# Fitting a Helical Minibinder to a 2'-5' RNA Ligase

A proline sits in a loop of the target, a 2'-5' RNA ligase from Actinomycetota, with three binder side chains gathered around its ring. They come from the first helix of a 67-residue minibinder, whose second helix lies across a neighboring surface of aromatic and polar residues. All structures and binding outcomes described here are computed predictions, and none comes from an assay.

Target sequence: MSATALVALFPELEPLLGAWRRRYTGDGLRGMPPHVTLIFPFADSSEVDDVLEPLERVFAAFTPFEFALRQTARFPGLLYLRPEPAETFVVITEALVNAFPDFPPYAGEFAEIVPHITVAQGDDEVLAAAERELEAQLPVKSRVERAWLVEDTAGGWRRHTAFPLERRTSV

Starting binder: MTEIERAIKPFMDELRKLALADLAEQRAEMEAAGLSPGEVLMRIEQLALGHFVEAQRIKRELRRARQ

Co-folded model of the target and the binder:
Amino acid sequence: MSATALVALFPELEPLLGAWRRRYTGDGLRGMPPHVTLIFPFADSSEVDDVLEPLERVFAAFTPFEFALRQTARFPGLLYLRPEPAETFVVITEALVNAFPDFPPYAGEFAEIVPHITVAQGDDEVLAAAERELEAQLPVKSRVERAWLVEDTAGGWRRHTAFPLERRTSV
Amino acid sequence: MTEIERAIKPFMDELRKLALADLAEQRAEMEAAGLSPGEVLMRIEQLALGHFVEAQRIKRELRRARQ
Repeated sequence: MSATALVALFPELEPLLGAWRRRYTGDGLRGMPPHVTLIFPFADSSEVDDVLEPLERVFAAFTPFEFALRQTARFPGLLYLRPEPAETFVVITEALVNAFPDFPPYAGEFAEIVPHITVAQGDDEVLAAAERELEAQLPVKSRVERAWLVEDTAGGWRRHTAFPLERRTSV
Repeated sequence: MTEIERAIKPFMDELRKLALADLAEQRAEMEAAGLSPGEVLMRIEQLALGHFVEAQRIKRELRRARQ
């Protein structure tokens, strides 16, 4: 049995973030691409098959969307990029919580949802260096076309199932 | 920096120090419990976010109280 998460992945951001993430994040060291976490922890790996179809329905209700990364920000010990606008990420997480109340965001520890892409964890010198390098390369844009169920295996974080954002404007 | 933000900054700096100490303690406990490095750092990220959210709530309350 292993941990799972629901994420939006941004492999296109590897040139910008990958070196920092591989060196200064544990999930990056274990193969997780740049990402926004939508729900973690999610269903145990042994329960995943029961949630795939409901997940597909939740994500199909959303249209692919764009966002910009314009500046860095911080949690204690952590440098991140805030997607702008953040609201669609928040609404997606809220929809997931409604569909799967057993898996609240942040293990139910707090109510506020703060979408973010982690760049580095470390002391102030590490964070300041990452900040200086990144700010010279911002702003950048990216797009969410799908979400992923990912699993923390012995070989690292692995993609399990993709869930396209398939909702189309019919008019 | 606003005058209000300058006045509450020493308290906010102390909250940050307490958050960093808690994160270090929690990391050590998770590692001793045998969680994988990837899982440990995802959980630490969530705890750091939690400290940030709580600090922002306290900051808003302090601003409200000074107005």

Each design makes one edit to the parent sequence, meaning the best one so far.

## R16H

Arg16, in the binder's first helix, forms a salt bridge with the target's Asp124. Does R16H make a stronger binder, a weaker binder, or no difference?

The prediction is a stronger binder, and R16H enters the parent sequence. His16 gives up the salt bridge to rest against the target's Pro76, while binder Met42 gains contact with target Ala5. A compact ring against proline may be worth more than a flexible ion pair.

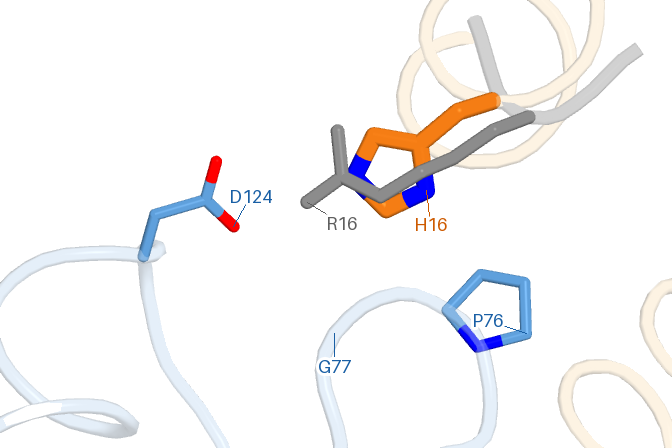
R16H is shown with the old side chain gray, the new one orange, and target residues Pro76, Gly77 and Asp124 blue. Here and below, any dashes link polar atoms that lie close in one sampled model; the discussion ignores those that don't recur across predictions.

## Q46Y

Gln46, in the binder's second helix, hydrogen-bonds to the backbone of target Phe40 and lies against both Phe40 and Tyr106. Is it true that Q46Y would favor binding?

No, predicted binding is about unchanged, and Gln46 stays. Tyrosine keeps only the Tyr106 contact. Among other shifts, the backbone of binder Leu41 gains a hydrogen bond to target Gln121, which may offset the losses.

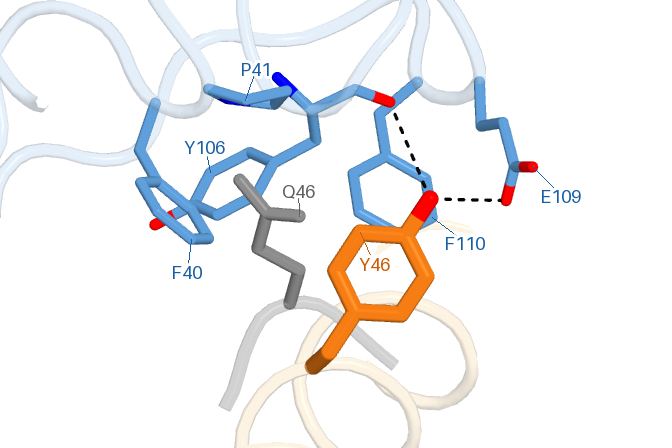
Q46Y appears with target residues Phe40, Pro41 and Tyr106.

## F52M

The binder's Phe52, in the second helix, meets the ring of target Phe75. Is the F52M variant predicted to be the better binder?

No, it is predicted to be far worse. Methionine still reaches Phe75, so the contacts alone do not explain the drop. A flat, rigid ring may fit here better than a flexible chain.

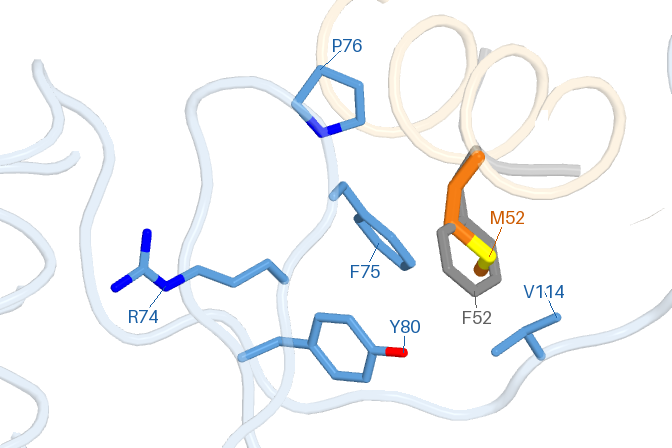
F52M appears with target residues Phe75, Pro76 and Val114.

## E45W

Binder Glu45, in the second helix, hydrogen-bonds to the target's strand residues His116 and Thr118 and presses against Leu78 and His116. Is the E45W variant a weaker or stronger partner?

Far weaker, by the prediction. The design cannot be placed reliably on the target, so its contacts are unknown. Tryptophan is probably too bulky for this polar site and cannot accept hydrogen bonds as a carboxylate does.

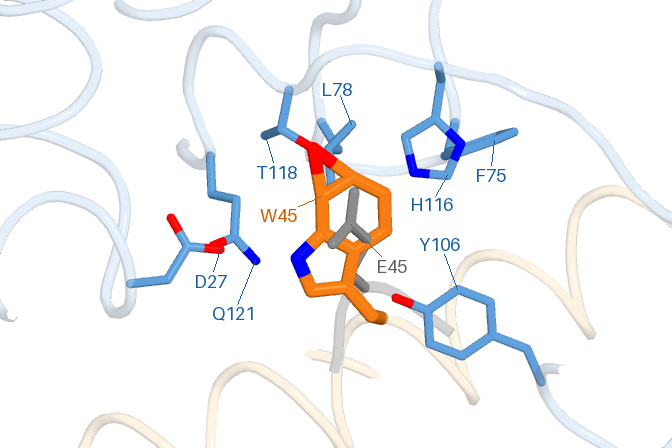
E45W appears with target residues Leu78, His116 and Thr118.

## L20R

Leu20 is one of the binder's first-helix residues around target Pro76. Where does L20R belong: stronger binder, weaker binder, or no change?

It is computed to be a much weaker binder. Arginine forms a salt bridge with target Asp124 and a hydrogen bond to the backbone of Gly122, but leaves Pro76. The new polar links apparently cannot repay the lost nonpolar cover.

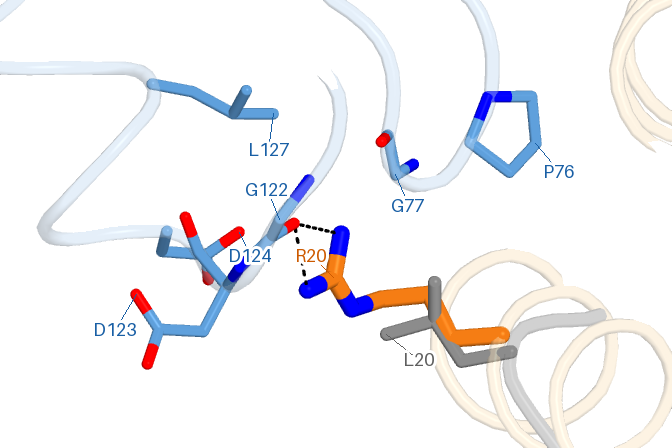
L20R appears with target residues Pro76, Gly122 and Asp124.

## E45Q with His16 in place

This edit turns the carboxylate of binder Glu45, bonded to target His116 and Thr118, into a neutral amide. True or false: would E45Q favor binding?

False, it is predicted to disfavor binding heavily. Gln45 keeps the target's Leu78 and Thr118 but loses His116, and binder Ser36 loses its hydrogen bond to target Asp152. This parent sequence seems to depend on the histidine link.

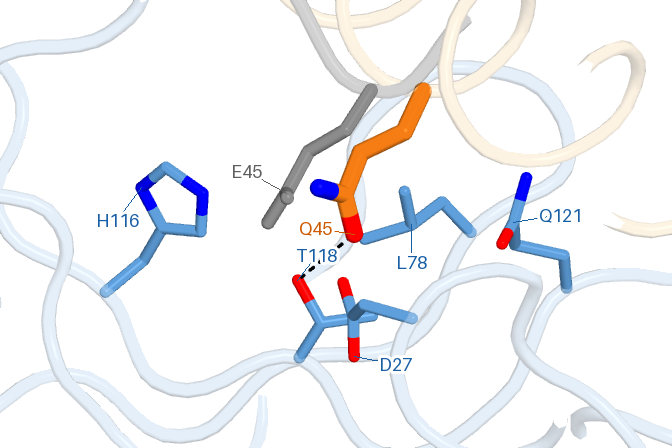
E45Q appears with target residues Leu78, His116 and Thr118.

## A19W

The small Ala19, in the binder's first helix, touches target Pro76. Is A19W predicted to give the better binder?

No, a far worse one. Tryptophan still touches Pro76, and binder Phe52 even gains target Val114, so the contacts offer no clear cause. Perhaps the large ring disturbs how the helix sits against the loop.

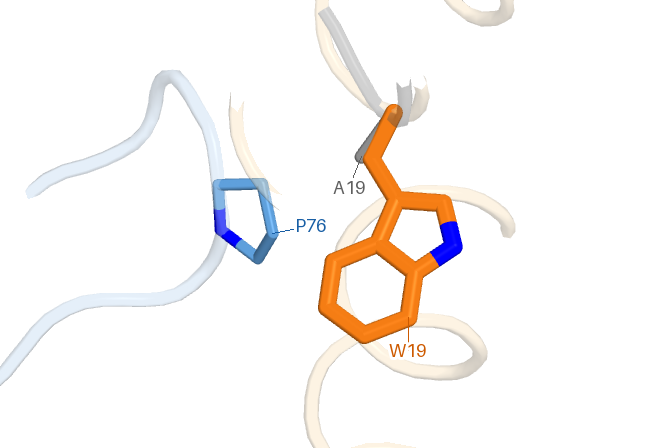
A19W appears with the target's Pro76.

## L49M

Leu49, in the binder's second helix, nestles among the target's Phe75, Tyr106 and Val114. Does L49M make a weaker or stronger partner?

Stronger, the prediction says, and L49M joins R16H in the parent sequence. Methionine keeps those neighbors and adds target Phe110, while binder Arg43 trades target Phe40 for a salt bridge with Glu109. A longer, unbranched chain plausibly settles more easily into this hydrophobic patch.

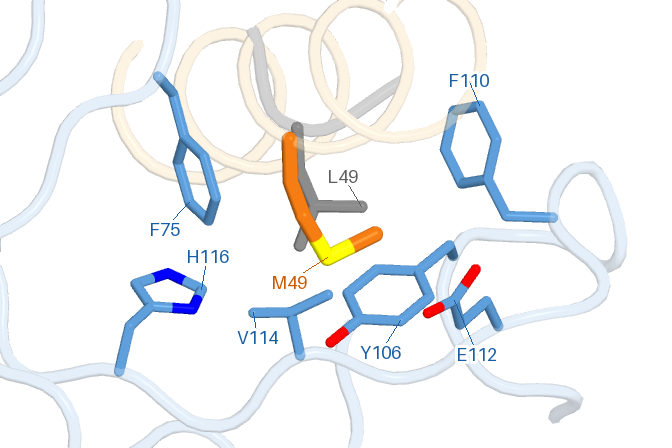
L49M appears with target residues Phe75, Tyr106, Phe110 and Val114.

## E45Q with His16 and Met49 in place

Binder Glu45 still hydrogen-bonds to target His116 and Thr118. Would you now sort E45Q as stronger, weaker or unchanged?

Predicted binding is weaker. Glutamine again holds Thr118 and lets go of His116, and the salt bridge from binder Arg43 to target Glu109 disappears. The lost histidine bond remains a likely cause.

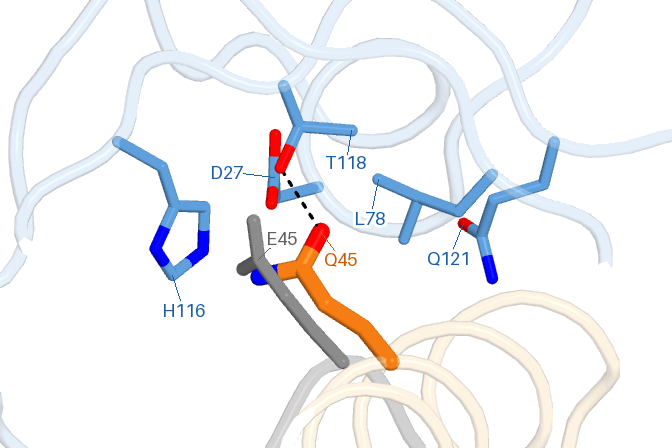
E45Q appears with target residues Asp27, His116 and Thr118.

## V53Y

Farther along the second helix, binder Val53 leans on Glu112 in a target loop. Is it true that V53Y would favor binding?

No, it is expected to weaken binding. Tyrosine contacts target Val114 instead, and binder Arg43 loses its salt bridge to target Glu109. The larger side chain may nudge the helix out of position along this loop.

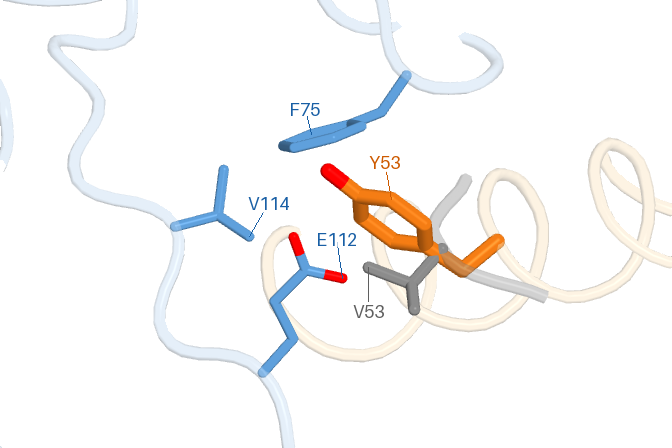
V53Y appears with target residues Phe75, Glu112 and Val114.

## L41G

Leu41, early in the binder's second helix, rests against target Gly26, and glycine removes its side chain entirely. Is the L41G variant predicted to bind better?

Yes, far better, and L41G is carried forward. The Gly41 backbone hydrogen-bonds to target Gln121, as does binder Arg27. Binder Met42 leaves target Ala5 for Asp27 and Met32, and the binder's Arg43 loses its salt bridge. Glycine usually destabilizes a helix, but here removing bulk probably allows a closer approach.

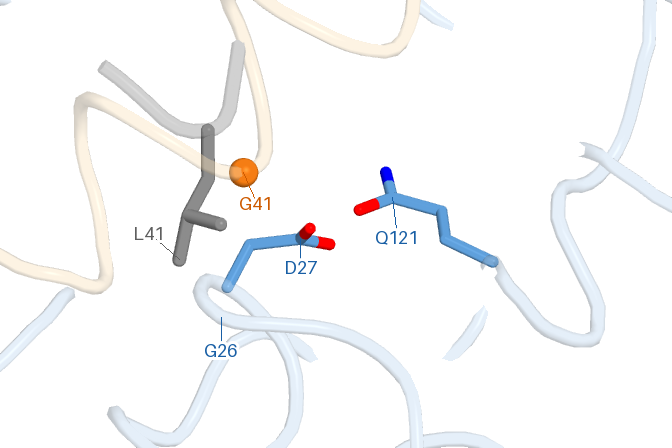
L41G appears with target residues Gly26, Asp27 and Gln121.

## E45Q with His16, Gly41 and Met49 in place

Binder Glu45 now hydrogen-bonds to the target's Thr37, His116 and Thr118, close to the like charge of Asp27. Is the E45Q variant a weaker or stronger partner here?

Apparently neither: predicted binding is similar, and Glu45 stays. Glutamine loses Thr37 and His116 but keeps Thr118 and hydrogen-bonds to Asp27. Replacing a repulsion with a bond may balance the losses, which illustrates how an edit's effect can depend on its surroundings.

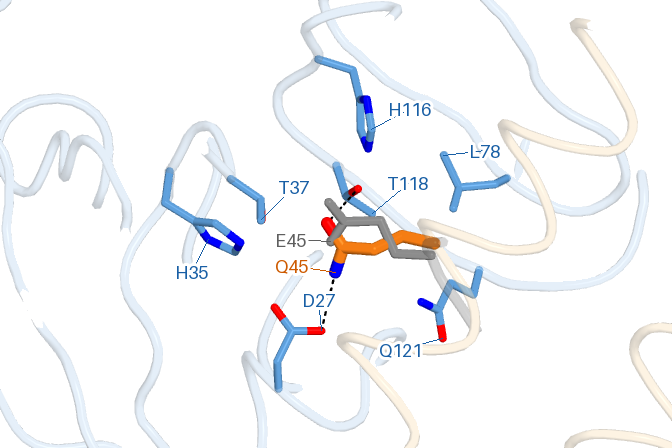
E45Q appears with target residues Asp27, Thr37, His116 and Thr118.

## G38I

Near the start of the second helix, the backbone of binder Gly38 hydrogen-bonds to target Trp157. Does G38I count as stronger, weaker or no change?

Modelled binding is weaker. Isoleucine touches the target's Asp27, Arg30, Asp152, Gly156 and Trp157, but the hydrogen bond goes, and binder Met42 and Ile44 lose contacts. The added bulk likely props the helix away from the surface.

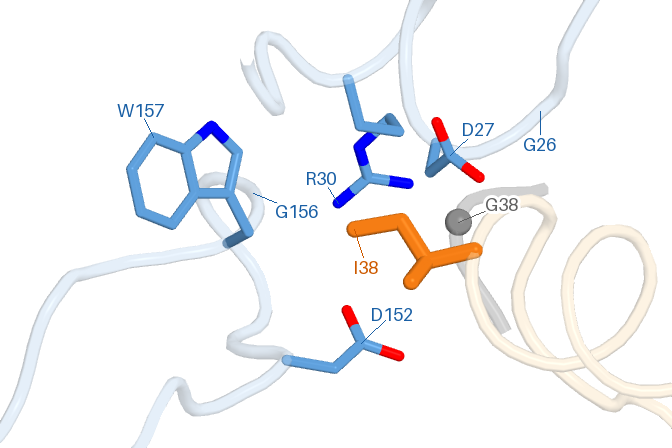
G38I appears with target residues Asp27, Arg30, Asp152 and Trp157.

## I44V

Binder Ile44, in the second helix, lies against target Gln121. True or false: would trimming it with I44V favor binding?

False, computed binding is essentially unaffected, and Ile44 remains. Valine still reaches Gln121, suggesting that the extra carbon matters little. Binder Glu45 loses its bond to target Thr37 at no evident cost.

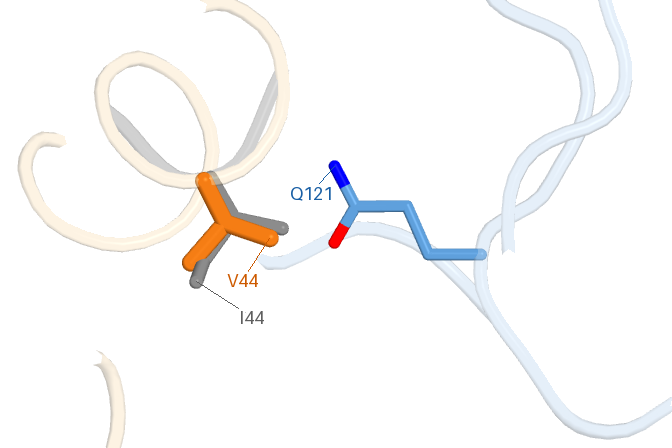
I44V appears with the target's Gln121.

## F52H

Binder Phe52 continues to sit against target Phe75. Is the F52H variant predicted to be the better binder?

No, it is predicted to be comparable, and the parent sequence stands. Histidine preserves the Phe75 contact. Set beside F52M, this suggests that a flat ring is what counts, although the two edits are made in different parent sequences.

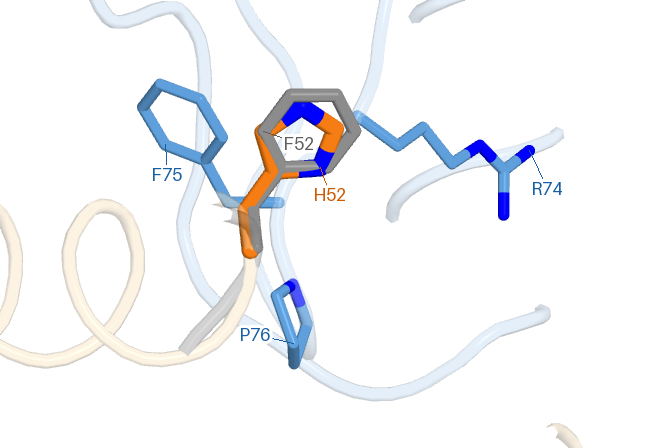
F52H appears with target residues Arg74, Phe75 and Pro76.

## E39N

Glu39, in the binder's second helix, puts a negative charge near the target's Asp152. Does E39N give a weaker or stronger partner?

Neither, going by the prediction, so Glu39 is kept. Asparagine removes the charge but only grazes the target's Ala3, Phe40, Asp152 and Trp157. The repulsion may be mild to begin with.

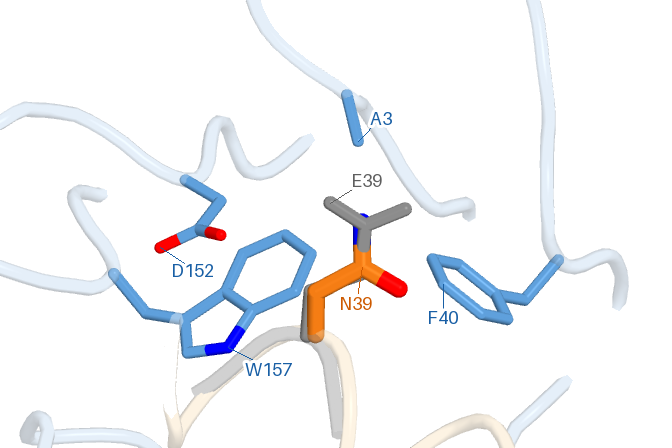
E39N appears with target residues Ala3, Phe40, Asp152 and Trp157.

## M49Q

In the current parent sequence, binder Met49 contacts the target's Phe75, Tyr106 and Val114. Which bin suits M49Q: stronger, weaker or no change?

No real change is predicted, and Met49 stays. Glutamine keeps Phe75 and Val114, loses Tyr106 and hydrogen-bonds to the Val114 backbone. Its similar unbranched shape and the new bond may compensate for its greater polarity.

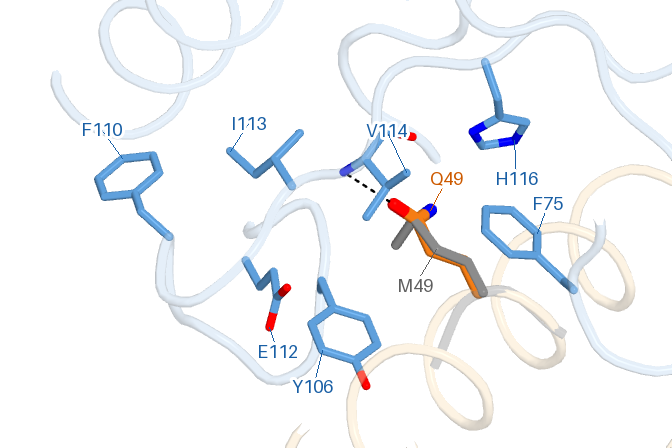
M49Q appears with target residues Phe75, Tyr106 and Val114.

## H51M

His51 reaches from the binder's second helix to target Pro76. Is it true that H51M would favor binding?

No, expected binding stays about level, and the edit is not kept. Methionine only brushes the proline, so this particular contact probably contributes little.

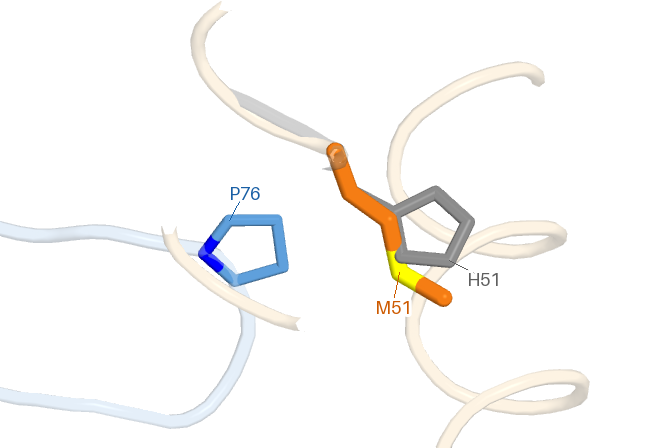
H51M appears with the target's Pro76.

## E45D

Binder Glu45 bonds to the target's Thr37, His116 and Thr118 near Asp27, and aspartate offers the same charge on a shorter chain. Is E45D predicted to bind better?

No, about equally, and Glu45 remains. Aspartate keeps the His116 and Thr118 bonds and the Leu78 contact. It loses Thr37 but also draws away from Asp27, and these effects may cancel.

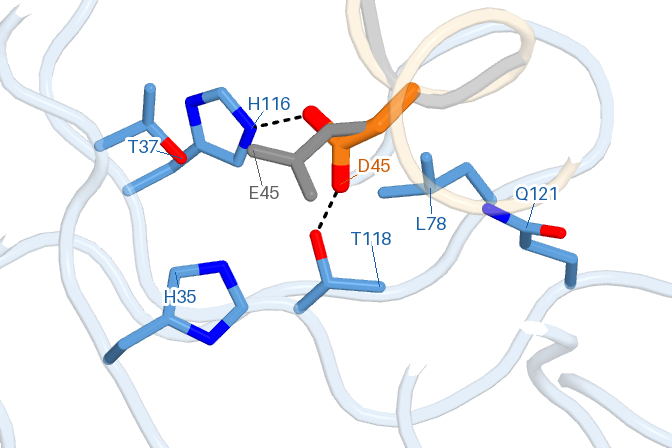
E45D appears with target residues Thr37, Leu78, His116 and Thr118.

## R16H+L41G+L49M

The best design overall carries R16H+L41G+L49M. It is predicted to bind far better than the starting binder, and its interface is modelled with confidence.

Final binder: MTEIERAIKPFMDELHKLALADLAEQRAEMEAAGLSPGEVGMRIEQLAMGHFVEAQRIKRELRRARQ

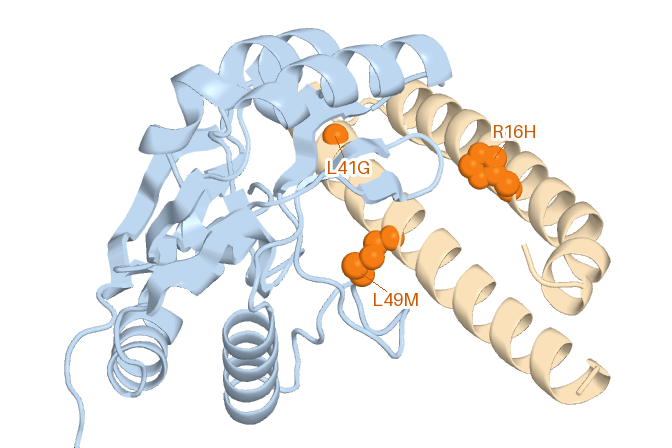
The whole final complex shows the target in pale blue and the binder in pale orange, with side chains that differ from the start as orange spheres.

## What this target wants from a binder

Around the target's Pro76, the predictions favor snug packing from the binder's first helix: histidine at 16, a small alanine at 19 and nonpolar leucine at 20, alongside Leu23. Arginine reaching for target Asp124 fares worse at both 16 and 20, as does tryptophan at 19.

Early in the binder's second helix, they favor glycine at 38 and 41, where the backbone bonds to target Trp157 and Gln121. Bulky aliphatic side chains are best avoided at both. Binder position 45 suits a carboxylate facing target His116 and Thr118. Glutamine matches it only in the parent sequence with Gly41, and tryptophan is strongly disfavored.

Beside the target's Phe75, the predictions favor a long, unbranched methionine or glutamine at binder position 49, a ring such as phenylalanine or histidine at 52, and valine over tyrosine at 53. The edits tried at 39, 44 and 51 make little difference. Overall, predicted binding appears to reward a close fit of the two helices more than extra contacts gained through bulk.